Designing a Minibinder Against a Bacterial Nucleotidyltransferase

The target is a nucleotidyltransferase family protein from Gammaproteobacteria, or possibly one domain of it. Its binding site is built largely from loops and strands and mixes nonpolar side chains with charged ones. The binder is a helical miniprotein of 65 residues.

Target sequence: MQPTDIRQIATELVQVLGPTDWAIGGSFLLQCYGIEPQARDLDLVCTLERFEQFKTLLSQYAHLVPVSLHPIYRSKGFARFNKNGLVIELMAGIQVLKDDGLQQFLFQPEKTSWQQGLPLMQLADWLVLYQLFERPKRVAQLQQYFNDTTHTIKTNR

Starting binder sequence: NRSKEFWDEHSEEIMEMFEEIKALGDKEVLRKMIRALHRAENVEEVREAYREAKALYERKKAARQ

Modelled complex:
């Protein structure tokens, strides 16, 4: 069994999709910050306006996988792909059904942080997203990271 | 957000269970089902949550008599 090189695929996606209106999140984002030792999939978020264009481009690069309706995850655009065994998901217009109704997350592509040639989302936005998706282990990982980084920054005491 | 594999395998069943609970029209019962759907690790946990939600609804209905 050969591991799929997620970083290589992410680098290729910059060529496929171009530099604007999308960014990388999820566990690979966490891996880039040393929070997650090994991402297992690749999560992409884009603007709703570009979703259909990006879906078409990704369908030429990777295999489009059928997706099913979900009672909770109600994003306006969602597509799943497989590239050499790696799952790639594209999301736009993120919406999640919660106790008190449908809650939205607004992707802001201008907040993209470019690191080593990759367009990364903000960790703080993924804390919000993991809370929205109710992923308590991921929330705890990020809270620990922010606590450790806050203590390091707060050195004047 | 990433879908767990069991969602794709059982999507029709899960959607039917959810729509049935929603159709009961009881806010507390629906919220219980939504919370369980967020936390479920497999389809059996969804099925259990569905049975519990229906049982709660029937107890509430009986208590009104």

All structures and outcomes here are computed from a structural model, so they are plausible but untested by experiment.

At the outset, the binder's first helix lays W7, I14, M15 and F18 against the target loop around P71. Its second helix uses I34, R35, L37 and H38 to reach from that loop to target L97, K98 and D99. Each candidate is made from, and compared with, the best design so far, called the parent sequence.

The first candidate changes H to N at position 38 and R to K at position 39, both in the second helix. The modelled interface improves. Binder N38 keeps the histidine's hydrogen bond to the backbone of target L97 and adds one to K98, while giving up contact with I72. Binder K39 forms a salt bridge with target E134, where arginine had no steady partner. Either mutation could be responsible, and both are carried forward.

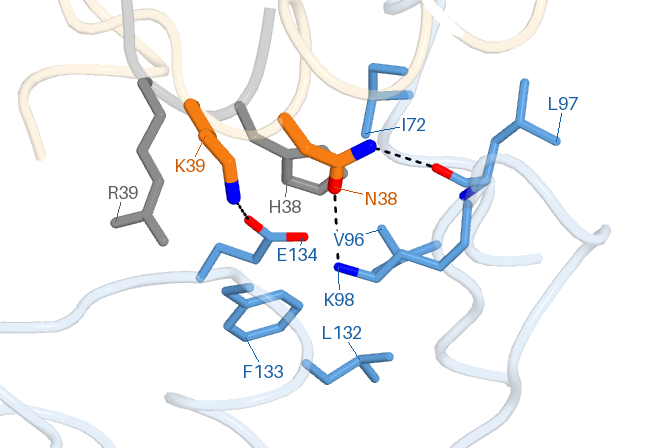
H to N at position 38 and R to K at position 39 near target L97, K98 and E134, with old side chains gray, new ones orange and target residues blue. These views use one predicted model apiece and draw its polar contacts as dashes; a bond that most other predictions lack is treated as absent in the text.

Next, S to A at position 3 accompanies I to M at position 34. The predicted effect is strongly negative. Binder S3, in the N-terminal loop, only grazes the target, whereas I34 rests on target L97, K98 and D99. That makes position 34 the likelier cause, but the candidate cannot be placed reliably enough to inspect its contacts.

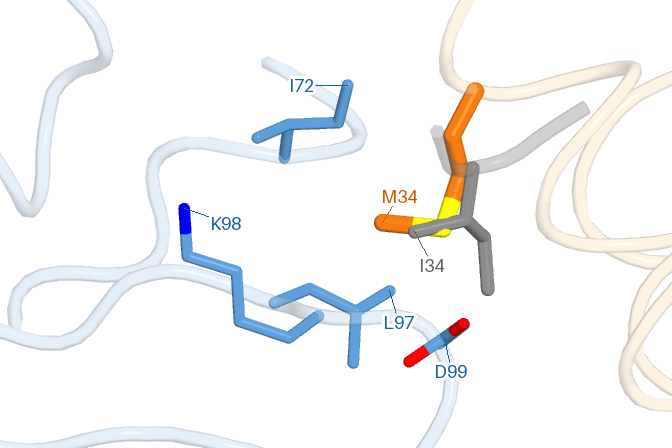
I to M at position 34, beside target I72, L97, K98 and D99.

A candidate with M to W at position 15 and N to E at position 38 underperforms badly in silico. No dependable binding geometry emerges. Tryptophan may crowd target L69, H70 and P71, where methionine fits, and glutamate cannot donate the hydrogen bond that asparagine offers the target backbone.

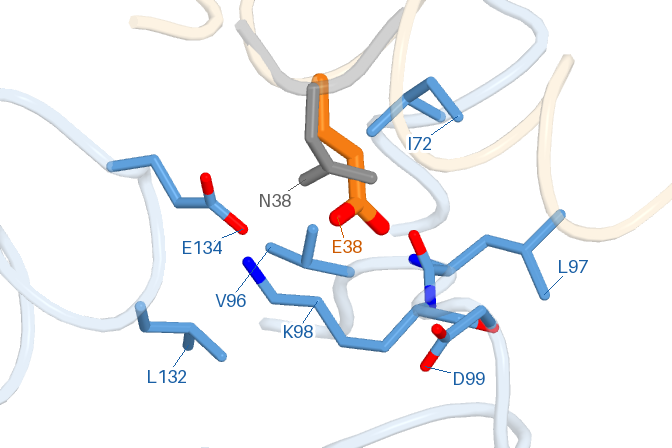
N to E at position 38, overlaid on the parent's pose near target L97, K98 and E134.

With M to R at position 15 and N to H at position 38, the modelled interface deteriorates sharply. Arginine merely brushes the target loop that methionine covers. Histidine still bonds to the backbone of target L97 but lacks the bond to K98, and binder K39 loses its salt bridge. Both mutations may contribute.

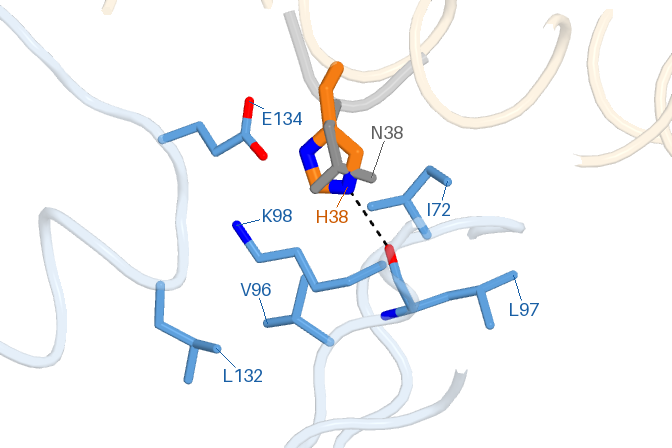
N to H at position 38, among target I72, L97, K98 and E134.

Changing N to Q at position 1 and I to K at position 14 has an essentially neutral predicted effect. Glutamine loses the hydrogen bond to target R135, while lysine still lies against target P71. The binder shifts, its D8 parting from target R80 as its F6 meets target Y73 and F133. Gains and losses may cancel, and the parent sequence stays.

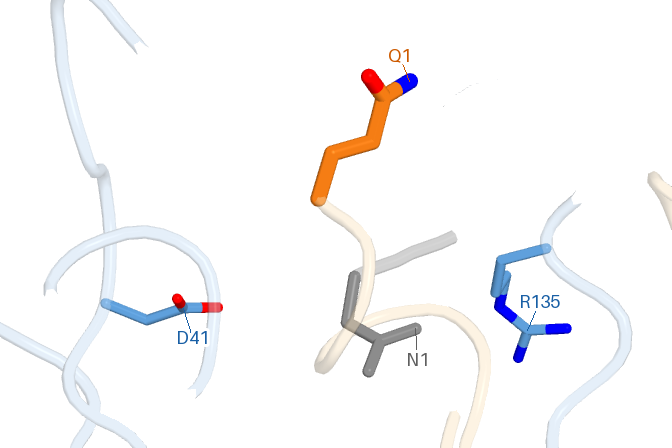
N to Q at position 1, with target D41 and R135.

The next candidate carries R to W at position 2 and W to E at position 7, and it outperforms the parent sequence in silico. Where arginine made no lasting contact, binder W2 settles among target V45, F78, M91, I94, W126 and F133, and its backbone hydrogen-bonds to target E89 and R135. Binder E7 gives up the old ring's contact with target P71 but hydrogen-bonds to Y73 as well as H70. Burying a large ring in a mostly hydrophobic pocket is an attractive explanation, though this pair cannot establish it. Both mutations are kept.

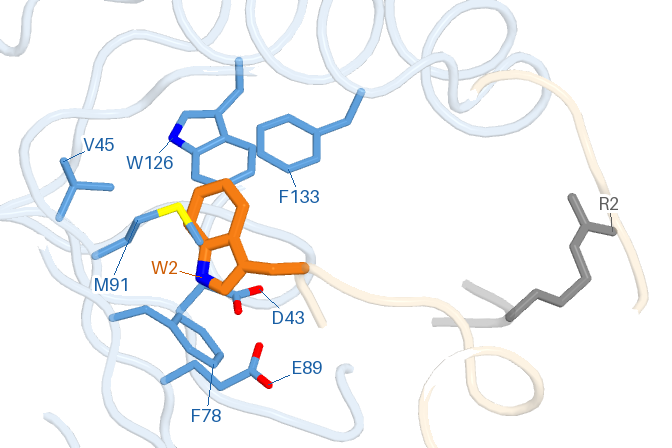
R to W at position 2 among target V45, F78, M91, W126 and F133, with the old binder overlaid on the new pose.

Made alone, W to M at position 2 has a negative predicted effect. Methionine still touches target F78, M91 and F133 but not V45, I94 or W126, and binder E7 loses its hold on target Y73. This isolates the value of tryptophan, which probably fills the pocket more completely than a slender chain can.

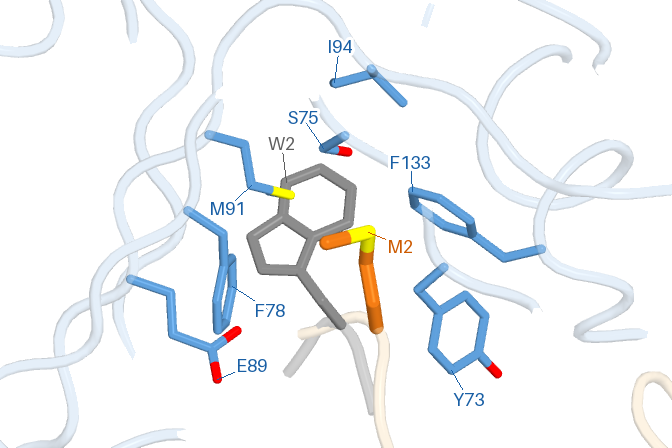
W to M at position 2, near target Y73, F78, M91 and F133.

After a mutation of L to Y at position 37, the modelled interface deteriorates greatly. Tyrosine meets target P71 and I72 just as leucine does, but binder W2 loses part of its pocket and binder K22 approaches the like charge of target R74. The larger ring may wedge the binder out of alignment, showing how a local change can act at a distance.

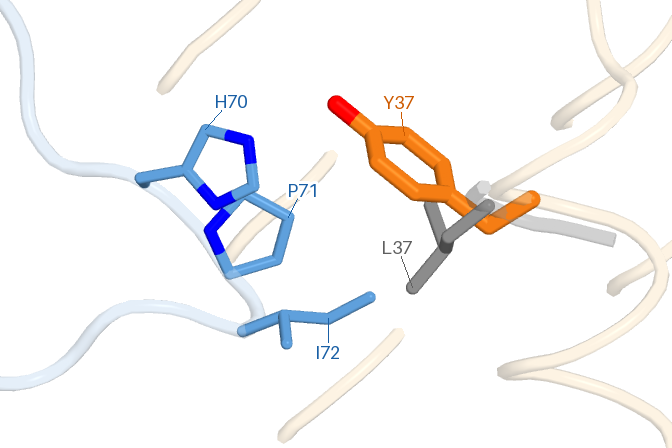
L to Y at position 37 beside target H70, P71 and I72, with the old binder overlaid on the new pose.

Combining W to M at position 2 with M to R at position 15 gives a candidate that underperforms in silico. Methionine again reaches only part of the pocket, and arginine keeps just a glancing contact with target L69. Since the position 2 mutation is unfavorable alone, the arginine's share is uncertain.

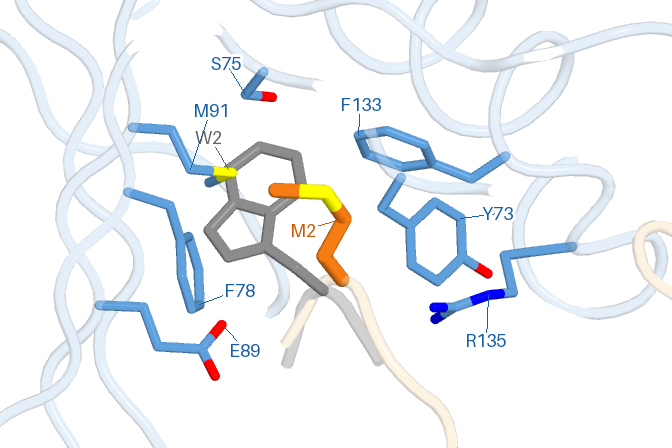
W to M at position 2, with target F78, E89, M91, F133 and R135.

For I to K at position 34 together with N to F at position 38, the predicted effect is severely negative. The model finds no convincing placement. Lysine puts a charge where isoleucine meets target L97, and phenylalanine cannot make asparagine's side-chain hydrogen bonds, so either could unseat the second helix.

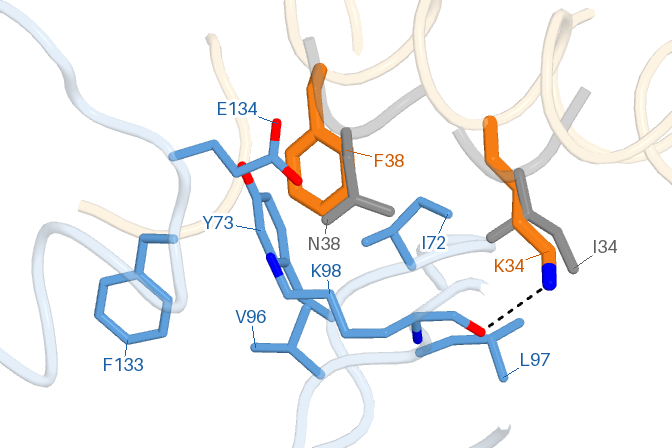
I to K at position 34 and N to F at position 38, near target I72, L97, K98 and E134.

Mutating S to A at position 11 and K to S at position 39 leaves the modelled interface about as good as before. A hydrogen bond to the backbone of target L69 and the salt bridge to target E134 both disappear. They seem dispensable, perhaps because water competes for such polar partners. The parent sequence is retained.

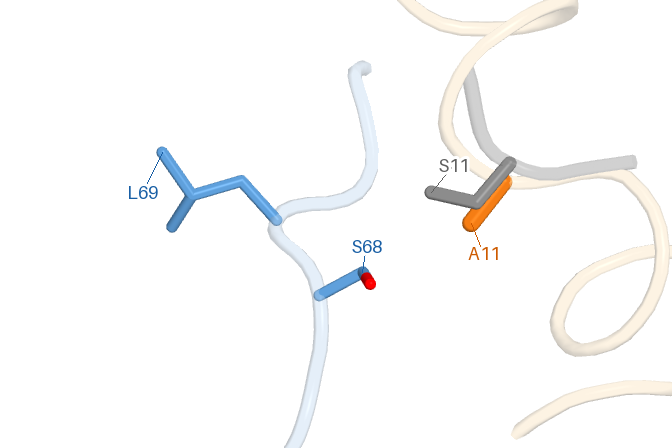
S to A at position 11, beside target S68 and L69.

With S to M at position 3 as the only mutation, the modelled interface improves. Serine touches target Y73 and hydrogen-bonds to R80; methionine gives up that bond but extends across target S68, H70 and Y73. Binder D8 also gains a hydrogen bond to target S68, and binder L37 reaches target H70. Broader packing along this loop apparently outweighs the lost bond, and M3 joins the parent sequence.

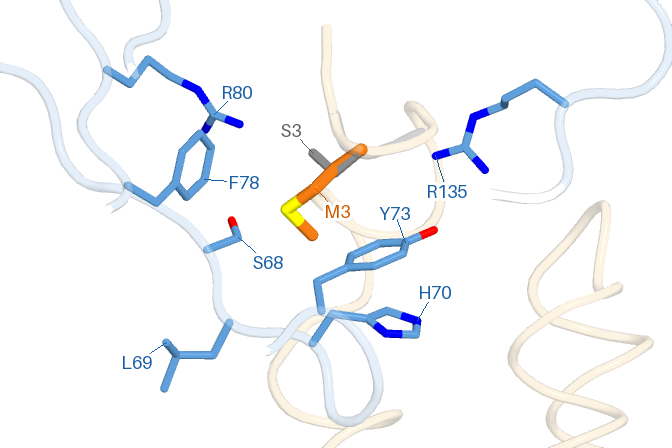
S to M at position 3, among target S68, H70, Y73 and R80.

A candidate pairing S to M at position 11 with L to H at position 37 underperforms by a wide margin in silico. Methionine trades the bond to target L69 for contact with H70, which histidine at position 37 fails to reach. Binder E7 also separates from target Y73. Extra bulk at position 11 or a polar ring at position 37 could each disturb the fit.

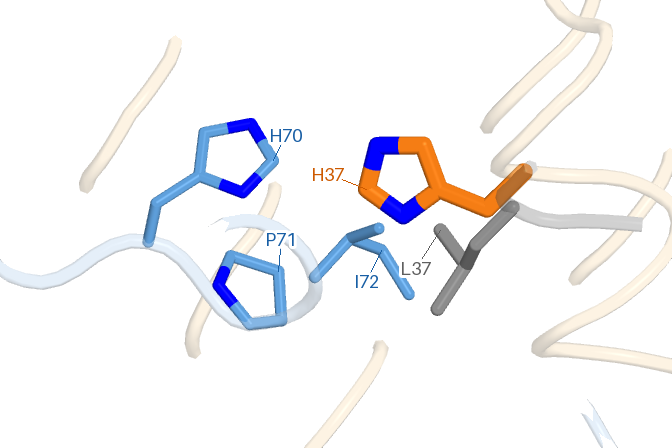
L to H at position 37, against target H70, P71 and I72.

The single mutation I to Q at position 34 has a large negative predicted effect. No trustworthy complex is obtained. Isoleucine's compact, branched, nonpolar shape probably suits the target surface from L97 to D99, a reading consistent with the earlier candidates containing methionine or lysine here.

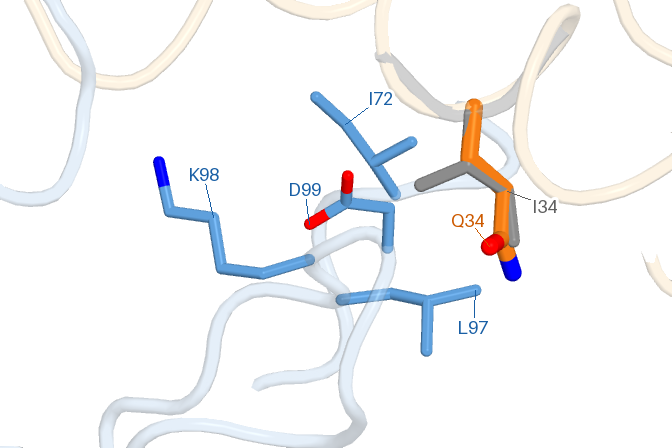
I to Q at position 34, overlaid on the parent's pose near target L97, K98 and D99.

When D to N at position 8 is joined by R to H at position 35, the modelled interface deteriorates. Asparagine loses the salt bridge to target R80 and the hydrogen bond to S68, while histidine touches target D99 without arginine's salt bridge. At least one of these charged binder residues appears useful.

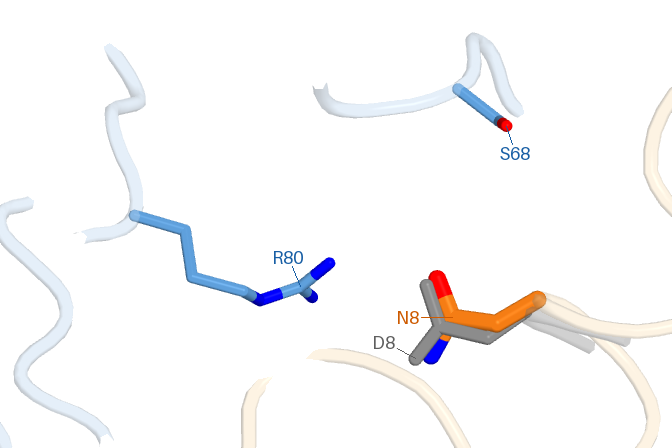
D to N at position 8, with target S68 and R80.

Changing L to F at position 37 and N to T at position 38 makes the candidate underperform heavily in silico. Phenylalanine keeps contact with target P71 and I72 but not H70, and threonine loses the bonds to target L97 and K98. The binder shifts, and its N1 and W2 lose contacts too. Crowding, lost bonds or both may be to blame.

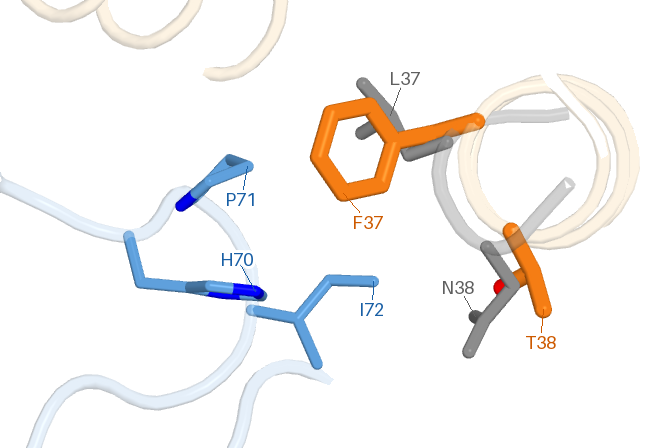
L to F at position 37 and N to T at position 38 near target H70, P71 and I72, with the old binder overlaid on the new pose.

The best design overall is the candidate that introduces M3, which also carries W2, E7, N38 and K39. It far outperforms the starting binder in silico, and its interface is predicted with confidence.

Final binder sequence: NWMKEFEDEHSEEIMEMFEEIKALGDKEVLRKMIRALNKAENVEEVREAYREAKALYERKKAARQ

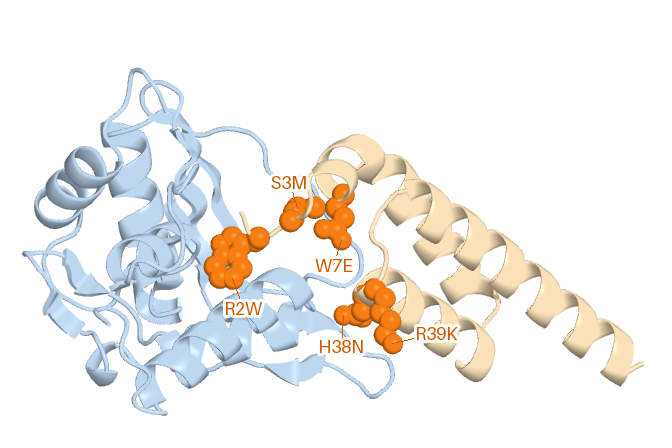
The final complex, with the target pale blue, the binder pale orange and side chains that differ from the start as orange spheres.

For this target, the predictions favor a binder with tryptophan at position 2 to fill the hydrophobic pocket and methionine at position 3 to lie along target H70 and Y73. In the second helix they favor branched aliphatic side chains, I34 and L37. Support for the hydrogen-bonding binder residues E7 and N38, the nonpolar M15, and the charges of D8 and R35 opposite target R80 and D99 is less direct, since it comes from paired mutations. Binder positions 1, 14 and 39 appear more tolerant, and position 11 accepts a small side chain with or without a hydroxyl. The predictions argue against a slimmer residue at position 2, polar or unbranched chains at position 34, rings at position 37, and replacements at position 38 that give up the hydrogen bonds to target L97 and K98.